The target was a core-binding (CB) domain-containing protein from Eubacteriales, and the sequence used may represent just one of its domains.

Target sequence: MENFNIQLKSYIQFCQTQKCLDAKTICAYNIDISQFARHINCSELDDITSKHIESYIAHLHSSYKPKSAKRKIASLKAFFHYCEFKEIINKNPFDKVEIRFREPITLPKTISLQTLEIFFNYNL

The binder was an antibody Fv, which started as: VH: EVQLQQSGAELVKPGASVKLSCTASGFEIESAIIHWVKQRPEQGLEWIGRIEVIDGDTKYDPKFQGKATITADTSSNAAYLQLSSLTSEDTAVYFCARDLFDNGYWGQGTLVTVSS VL: DIVLTQSPASLAVSLGQRATISCRASESLYDGSNNYLHWYQQKPGQPPKLLIYRASKLQSGIPTRFSGSGSRTDFTLTINPVEADDVATYYCQQSVNDLLAFGGGTKLEIK

In silico complex, binder last:
């Protein structure tokens, strides 16, 4: 847990100084990554597996609306990409994780050909 | 120091609405999840709902759908609970709390009394 | 909704003795990593105060005479030894999902 907090702090500084991200984005990263850190009871970043990520994604979908869950997953993915890029971890736990967001089917004012195909297939 | 300061007691008539406030100090409310909890006199605690302030994501217990509306205002560093169509069943102390998903901080509570 | 059933509803314990409070959940509070069951103390006219989080972790500033145990559906708060300052109502609370719930409370008194 202490190593996690150290690397989170380093990532936030990296986002501020090297990527020049705005304050709201950095605030969201800090919230989302800190929530994961508290959830995941691992002392070392390298001990975090793809199964931990999959379990956490399920937790997020039971706890938050799809938009918020998507943001939190993106924050974690960005953090672990940074950790892999900086060689803080040997294996990115997202490498074997298929991420799918459930979105309600809505009919836009202009219907795409892909949407029409889905509609016809399901109503036949 | 982390604190949640709630607005003062309210005496209201049946059928009215009331809006309670919860002001954060020692932290930015935008970084928090704010919960609201009801406690009737000499009764237990009932979770009303919560808002994750950064995105405005809300969730309510089904019992409070249509009764309660939770909002927040980052410029005033405050969260709000609005209760509509008040009845005697709404007479209670209402607490705000930060982050009941893990380890929470609580406000001091606001007494709402609904009386004809 | 997950229902939390606390027992007993009230408890009278002599100073220096052990108090044990039970919380049973209608569904498992384990999400694959943690048991999301928390214990609160509430004194009259005060907000609830967190004692134990995630079943067994002691909150900062809480005396070690408070401890929590259990998993999945069956959880216990233990106060040993009981002191006069412990006269309060105790609540369990779950947060395994986004529909949080509290137990009915257990009132602790000194004999």
């Amino acid at each position: 847990m202490e190593n996690f907090n150290i690397q989170l702090k380093s990532y936030i500084q990296f986002c501020q100084t090297q990527k020049c991200l705005d304050a709201k984005t950095i605030c969201a990263y800090n919230i989302d990554i800190s929530q994961f850190a508290r959830h995941i009871n691992c002392s070392e970043l390298d001990d975090i597996t793809s199964k931990h990520i999959e379990s956490y994604i399920a937790h997020l979908h039971s706890s938050y609306k799809p938009k918020s869950a998507k943001r939190k997953i993106a924050s974690l993915k960005a953090f672990f990409h940074y950790c892999e890029f900086k060689e803080i971890i040997n294996k990115n736990p997202f490498d074997k994780v298929e991420i799918r967001f459930r979105e309600p089917i809505t009919l836009p004012k202009t219907i795409s050909l892909q949407t029409l195909e889905i509609f016809f297939n399901y109503n036949l | 120091e982390v604190q949640l300061q709630q607005s003062g007691a309210e005496l209201v008539k049946p059928g009215a609405s009331v809006k309670l406030s919860c002001t954060a100090s020692g932290f930015e409310i935008e970084s928090a999840i704010i919960h609201w909890v009801k406690q009737r006199p000499e009764q237990g605690l009932e979770w009303i709902g919560r808002i994750e302030v950064i995105d405005g994501d809300t969730k309510y217990d089904p019992k409070f759908q249509g009764k309660a509306t939770i909002t927040a205002d980052t410029s005033s560093n405050a969260a709000y609970l609005q209760l509509s169509s008040l009845t005697s069943e709404d007479t209670a102390v209402y607490f705000c709390a930060r982050d009941l998903f893990d380890n929470g901080y609580w406000g001091q509570g606001t007494l709402v009394t609904v009386s004809s | 909704d997950i229902v939390l059933t606390q027992s007993p509803a009230s408890l009278a314990v002599s100073l220096g003795q052990r108090a044990t409070i039970s919380c049973r959940a209608s569904e498992s509070l384990y999400d694959g990593s943690n048991n999301y069951l928390h214990w609160y103390q509430q004194k009259p006219g005060q907000p609830p105060k967190l004692l134990i989080y995630r079943a067994s972790k002691l909150q900062s500033g809480i005396p070690t005479r408070f401890s929590g145990s259990g998993s999945r559906t069956d959880f216990t708060l233990t106060i040993n030894p009981v002191e006069a300052d412990d006269v309060a109502t105790y609540y369990c609370q779950q947060s395994v999902n986004d529909l949080l719930a509290f137990g009915g409370g257990t009132k602790l008194e000194i004999k």

The site was mostly helical, taking in the stretch from Lys24 to His39, along with Ser55, Ser62, Ser63, Ser68, Arg71 and Lys72. Loops contributed Ile40, Asn41, Tyr64 and Lys65. Below, H: and L: mark the binder's heavy and light chains, and unprefixed residues belong to the target. Numbering runs sequentially along each chain. All structures and binding outcomes here were computed, and none was measured in an experiment.

The first mutant was H:E52G, in CDR-H2. H:Glu52 formed salt bridges with Arg71 and Lys72 and a hydrogen bond with Gln35, while lying close to the like-charged Asp32. The edit was predicted to diminish binding sharply, and the Fv could not be placed reliably. Pairing with the basic residues probably outweighed any repulsion from Asp32.

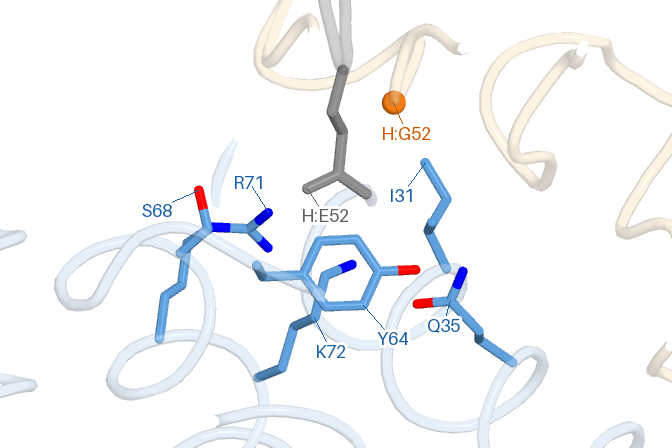
H:E52G near Gln35, Arg71 and Lys72, with the old side chain in gray, the new one in orange and target residues in blue. Dashes in these pictures mark polar contacts in a single prediction; some don't hold up in repeat predictions, and the text doesn't count them.

H:D55T changed an aspartate in the same loop that lay against Arg71 and formed a salt bridge with it. This mutant was expected to be a far weaker binder than the starting design, and its pose was uncertain. Threonine is similar in size but neutral, so the lost charge pair was a likely cause.

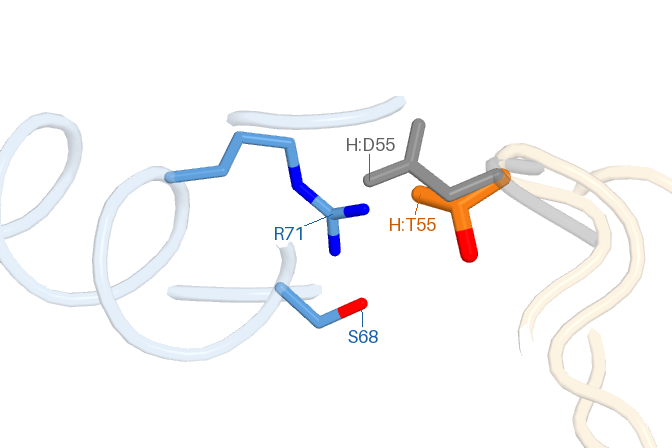
H:D55T laid onto the earlier design's pose, with Ser68 and Arg71.

In CDR-H1, H:S31F replaced a serine that rested on Ile31. It was predicted to be severely damaging, and no dependable complex emerged. Although phenylalanine is a natural partner for isoleucine, there may have been too little room for a ring against this helix.

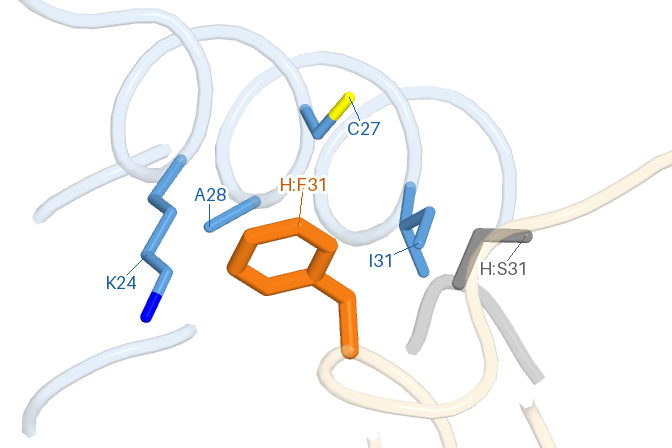
H:S31F beside Lys24, Cys27, Ala28 and Ile31.

H:E52L + L:Y36F altered the glutamate paired with Arg71 and Lys72, together with a CDR-L1 tyrosine that packed against His39 and hydrogen-bonded to it. The pair was predicted to diminish binding, with the docking left in doubt. Leucine, like glycine, cannot form salt bridges, which offered an explanation, though the two edits were not separated here.

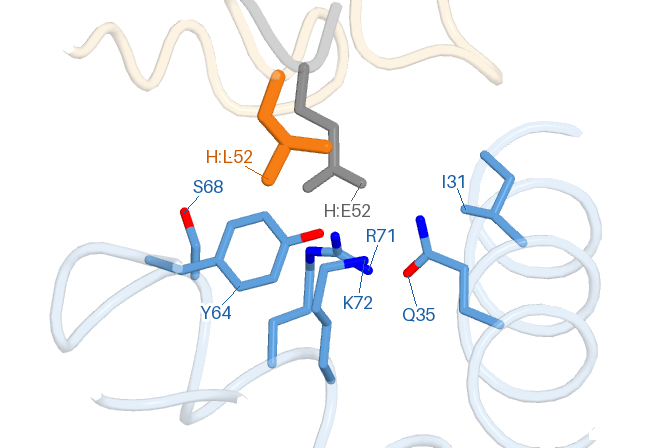
H:E52L with Gln35, Tyr64, Arg71 and Lys72.

H:D55Y + L:Y36I put an aromatic ring in place of the aspartate at Arg71, and a branched aliphatic side chain in place of the tyrosine at His39. A much weaker binder was expected, and no convincing pose was found. Losing the charge could have been enough, but the missing ring at L:36 may also have mattered.

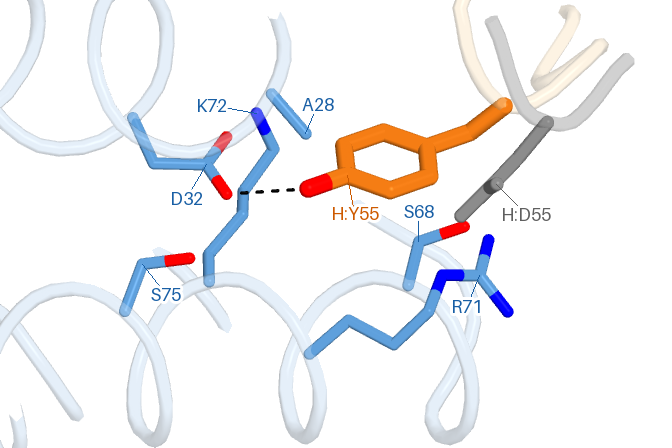
H:D55Y among Asp32, Ser68, Arg71 and Lys72.

H:D55E + L:R54W lengthened that same aspartate and replaced a CDR-L2 arginine that hydrogen-bonded to the backbone of Arg38. The combination was predicted to be highly damaging and gave no trustworthy arrangement. Since the acid was retained, either its reach mattered or tryptophan was a poor substitute for the flexible arginine, and possibly both.

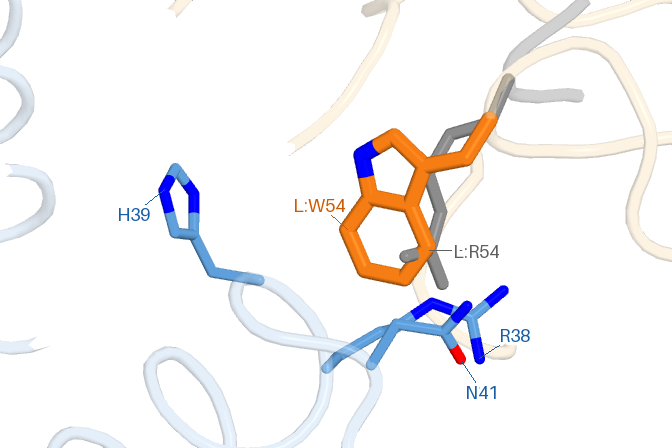
L:R54W next to Arg38, His39 and Asn41.

L:S33G + L:Y36F stayed within CDR-L1, changing a serine that only grazed His39 and Asn41 and the tyrosine bonded to His39. This mutant was predicted to boost binding and became the best design so far, with both edits carried forward. The backbone of L:Gly33 hydrogen-bonded to Asn41, while L:Phe36 still packed against His39 without the hydroxyl. L:Asn34 also came to rest on Asn41, and H:Glu30 gained a salt bridge with Lys24. Glycine may have let the loop settle closer, although neither edit could be credited alone.

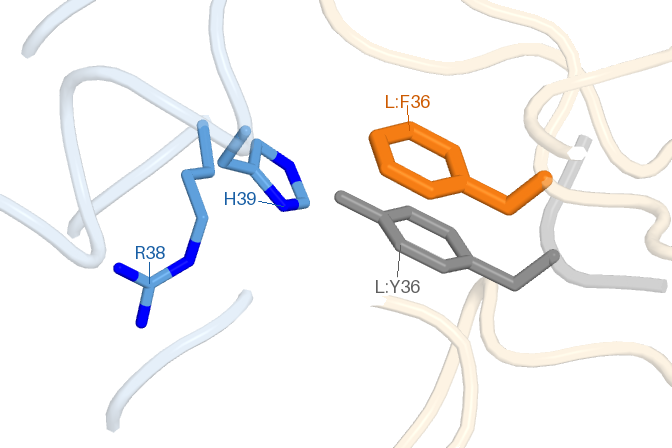
L:Y36F with Arg38 and His39.

On that background, H:D57R reversed the charge of a CDR-H2 aspartate that nestled against Tyr64, Lys65 and Ser68, hydrogen-bonding to the Lys65 backbone and to Ser68. Binding was predicted to diminish greatly, and the pose became unreliable. Arginine's side chain cannot accept hydrogen bonds as a carboxylate does, and it would bring positive charge to an already basic patch.

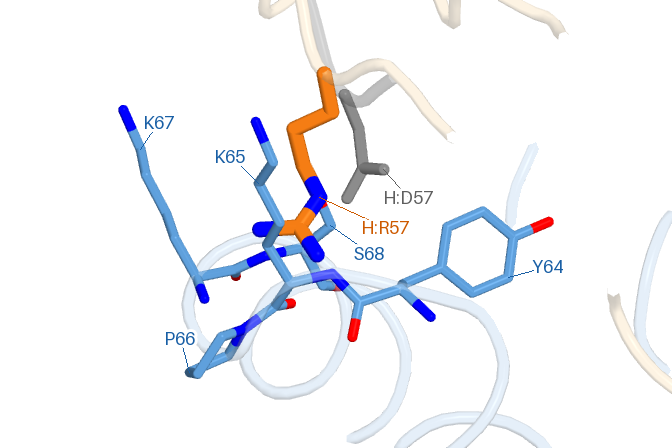
H:D57R laid onto the earlier design's pose, beside Tyr64, Lys65, Lys67 and Ser68.

H:R50K exchanged one basic residue for another, where H:Arg50 hydrogen-bonded to the Ser63 backbone and lay against Tyr64. The mutant was expected to be a far weaker binder, with no well-defined complex. Charge alone seemed insufficient: the flat guanidinium group probably offered reach and packing that lysine could not match.

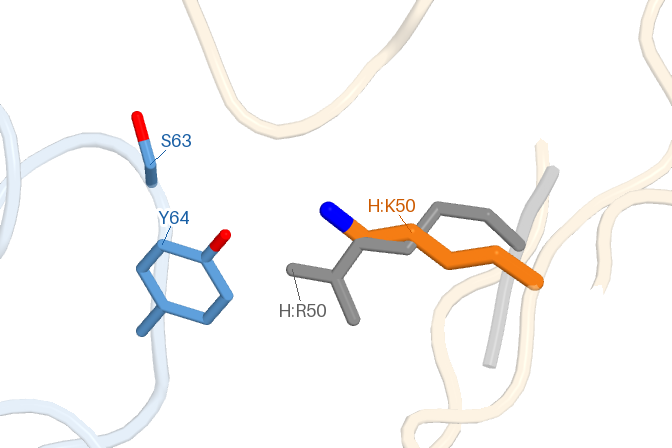
H:R50K with Ser63 and Tyr64.

H:S31Y placed tyrosine where the serine met Ile31. It was predicted to be very damaging, leaving the Fv's position unresolved. The resemblance to the phenylalanine result suggested a problem of bulk that a hydroxyl could not remedy.

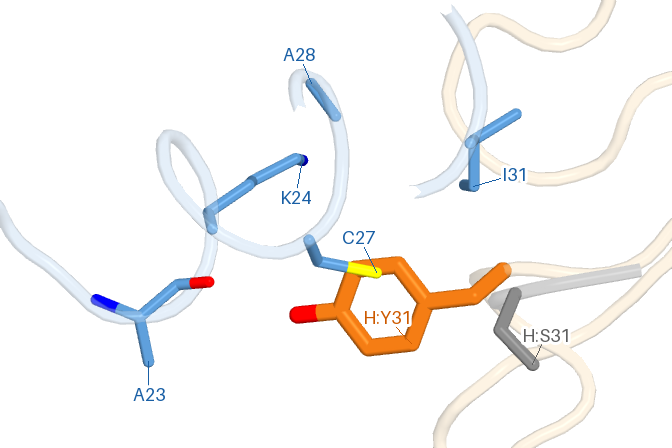
H:S31Y laid onto the earlier design's pose, near Lys24, Cys27 and Ile31.

L:G32H + L:N34K changed a glycine that shared a backbone-to-backbone hydrogen bond with Asn41, and an asparagine that bonded to the His39 backbone and leaned on Asn41. Together they were predicted to diminish binding steeply, and no credible pose remained. The larger side chains may have disturbed the loop's close fit, but their individual effects were unknown.

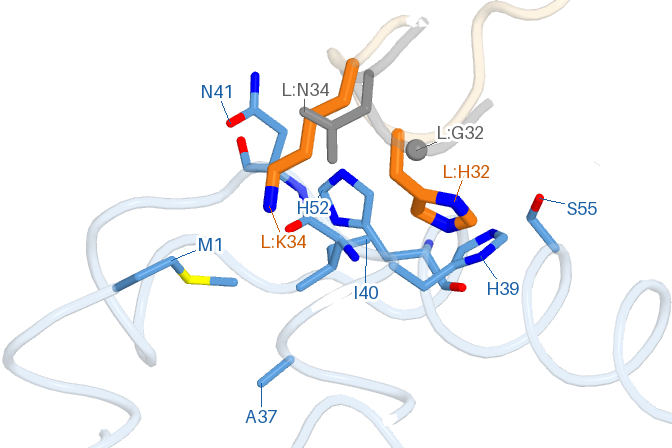
L:G32H + L:N34K laid onto the earlier design's pose, with His39, Ile40, Asn41 and Ser55.

L:G32E changed only the glycine whose backbone paired with Asn41. It was predicted to be tolerated, with binding about the same, and was not kept. The glutamate packed against the target's His52 and Ser55 and hydrogen-bonded to Ser55, but the Asn41 backbone bond and the salt bridge from H:Glu30 to Lys24 disappeared. Gains and losses apparently balanced.

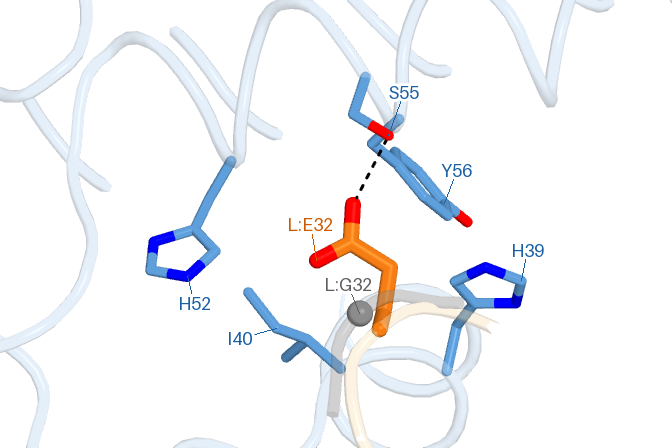
L:G32E with the target's Ile40, His52, Ser55 and Tyr56.

L:G32S gave that same Asn41-bonded glycine a short polar side chain. This edit was predicted to be advantageous, making the mutant the best design so far. L:Ser32 preserved the backbone bond and added packing against Ile40. Serine seemed small enough to gain contact without displacing the loop.

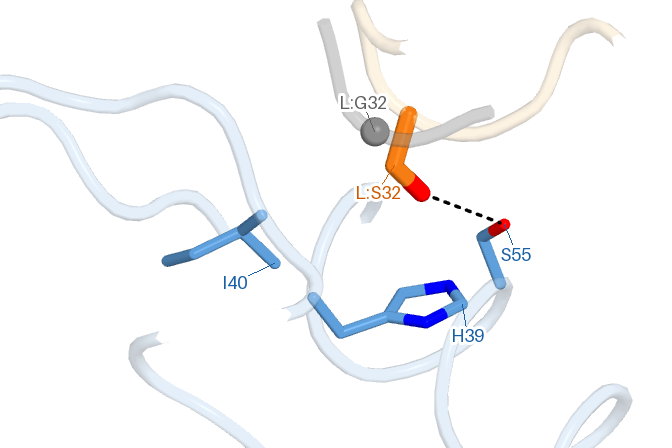
L:G32S beside His39, Ile40 and Ser55.

H:D102E + L:S32G lengthened a CDR-H3 aspartate that packed and formed a salt bridge with Arg38, and undid the serine that contacted Ile40 and Asn41. The result was expected to be a weaker binder. H:Glu102 maintained both interactions with Arg38, whereas L:Gly32 merely brushed His39 and Ile40 and lacked the Asn41 bond. Given the preceding result, the reversion was the likelier cause, though the glutamate was not tested alone.

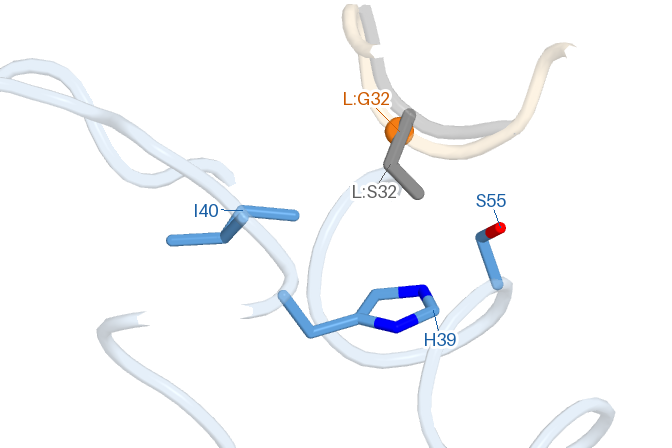
L:S32G with His39, Ile40 and Ser55.

H:S31Y + L:G33F introduced aromatic rings at the serine, now only lightly touching Cys27 and Ile31, and at the glycine whose backbone bonded to Asn41. The pair was predicted to be severely damaging and could not be docked with confidence. The tyrosine had already fared badly alone, so this said little about phenylalanine at L:33.

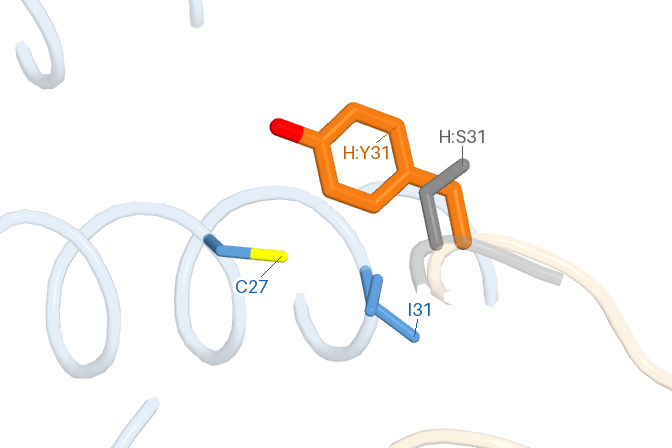
H:S31Y against Cys27 and Ile31.

In CDR-L3, L:D98P replaced an aspartate that packed against Ser63 without a salt bridge. The edit was predicted to boost binding and was carried into the best design so far. L:Pro98 lay against both Ser62 and Ser63. Its ring may have provided a better packing surface and stiffened the loop, while removing a charge that had no evident partner.

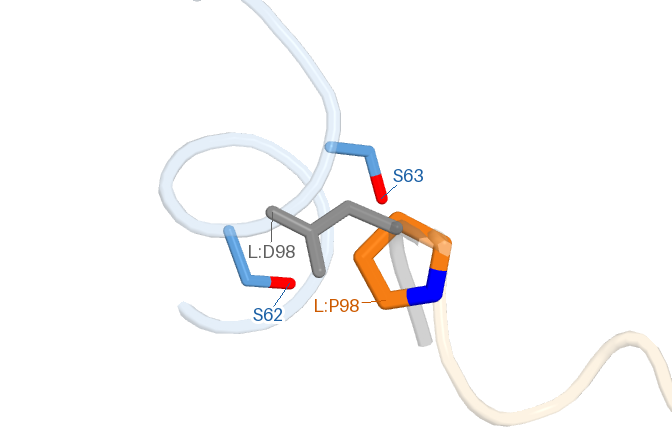
L:D98P with Ser62 and Ser63.

H:D57E + L:P98F extended the aspartate that bonded to Lys65 and Ser68, and replaced the proline resting on Ser62 and Ser63. This mutant was expected to be a weaker binder and was set aside. H:Glu57 kept both hydrogen bonds but no longer packed against Ser68, and L:Phe98 reached Gln35, Tyr56, His59, Leu60 and Tyr64. L:Asp31 gained contacts with His59, and the L:Asn97 backbone bonded to Ser63. However, H:Glu52 lost its bond to Gln35, H:Asp55 its packing on Arg71, and H:Lys59 its bond to the Ser62 backbone. The new contacts may have come at the expense of the CDR-H2 fit, though which edit was responsible remained unclear.

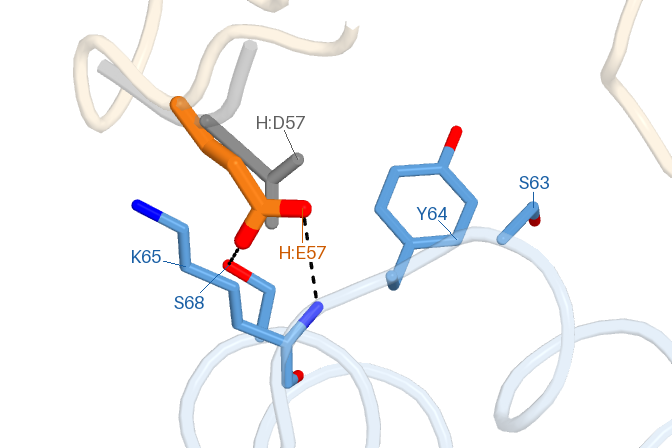
H:D57E with Ser63, Tyr64, Lys65 and Ser68.

The best design overall therefore carried L:G32S + L:S33G + L:Y36F + L:D98P, with the heavy chain unchanged. It was expected to be a much stronger binder than the starting Fv, and its interface was modelled with confidence.

Final sequence: VH: EVQLQQSGAELVKPGASVKLSCTASGFEIESAIIHWVKQRPEQGLEWIGRIEVIDGDTKYDPKFQGKATITADTSSNAAYLQLSSLTSEDTAVYFCARDLFDNGYWGQGTLVTVSS VL: DIVLTQSPASLAVSLGQRATISCRASESLYDSGNNFLHWYQQKPGQPPKLLIYRASKLQSGIPTRFSGSGSRTDFTLTINPVEADDVATYYCQQSVNPLLAFGGGTKLEIK

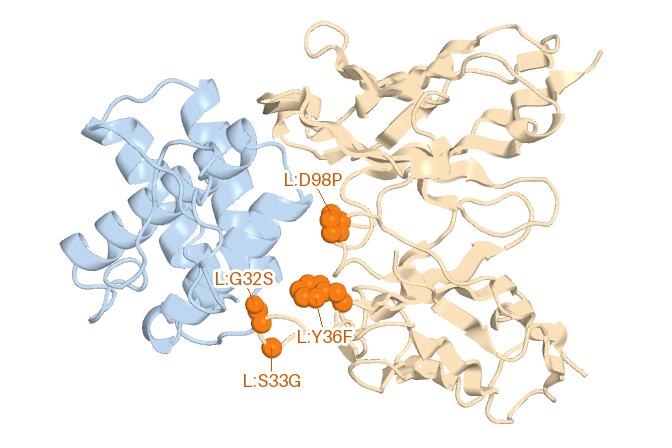
The final complex, with the target in pale blue, the binder in pale orange and side chains that differ from the start as orange spheres.

For this target, the predictions favored an acidic CDR-H2: H:Glu52 facing Arg71 and Lys72, H:Asp55 paired with Arg71, and H:Asp57 bonded to Lys65 and Ser68. Beside them, H:50 needed arginine at Ser63 and Tyr64, and H:31 did best with the small serine. H:Ile54 provided hydrophobic packing from Lys24 to Ile31, although it was never varied. Arg38 was met by an acid at H:102 and a backbone-directed hydrogen bond from L:Arg54.

On the light chain, the predictions favored a compact CDR-L1 along His39 to Asn41, with serine at L:32, glycine at L:33, asparagine at L:34 and an aromatic ring at L:36 that needed no hydroxyl. Proline at L:98 suited Ser62 and Ser63. The changes to avoid were neutralizing or reversing the CDR-H2 acids, substituting lysine for H:Arg50, placing an aromatic ring at H:31, and adding bulk that gained new contacts while loosening those of CDR-H2.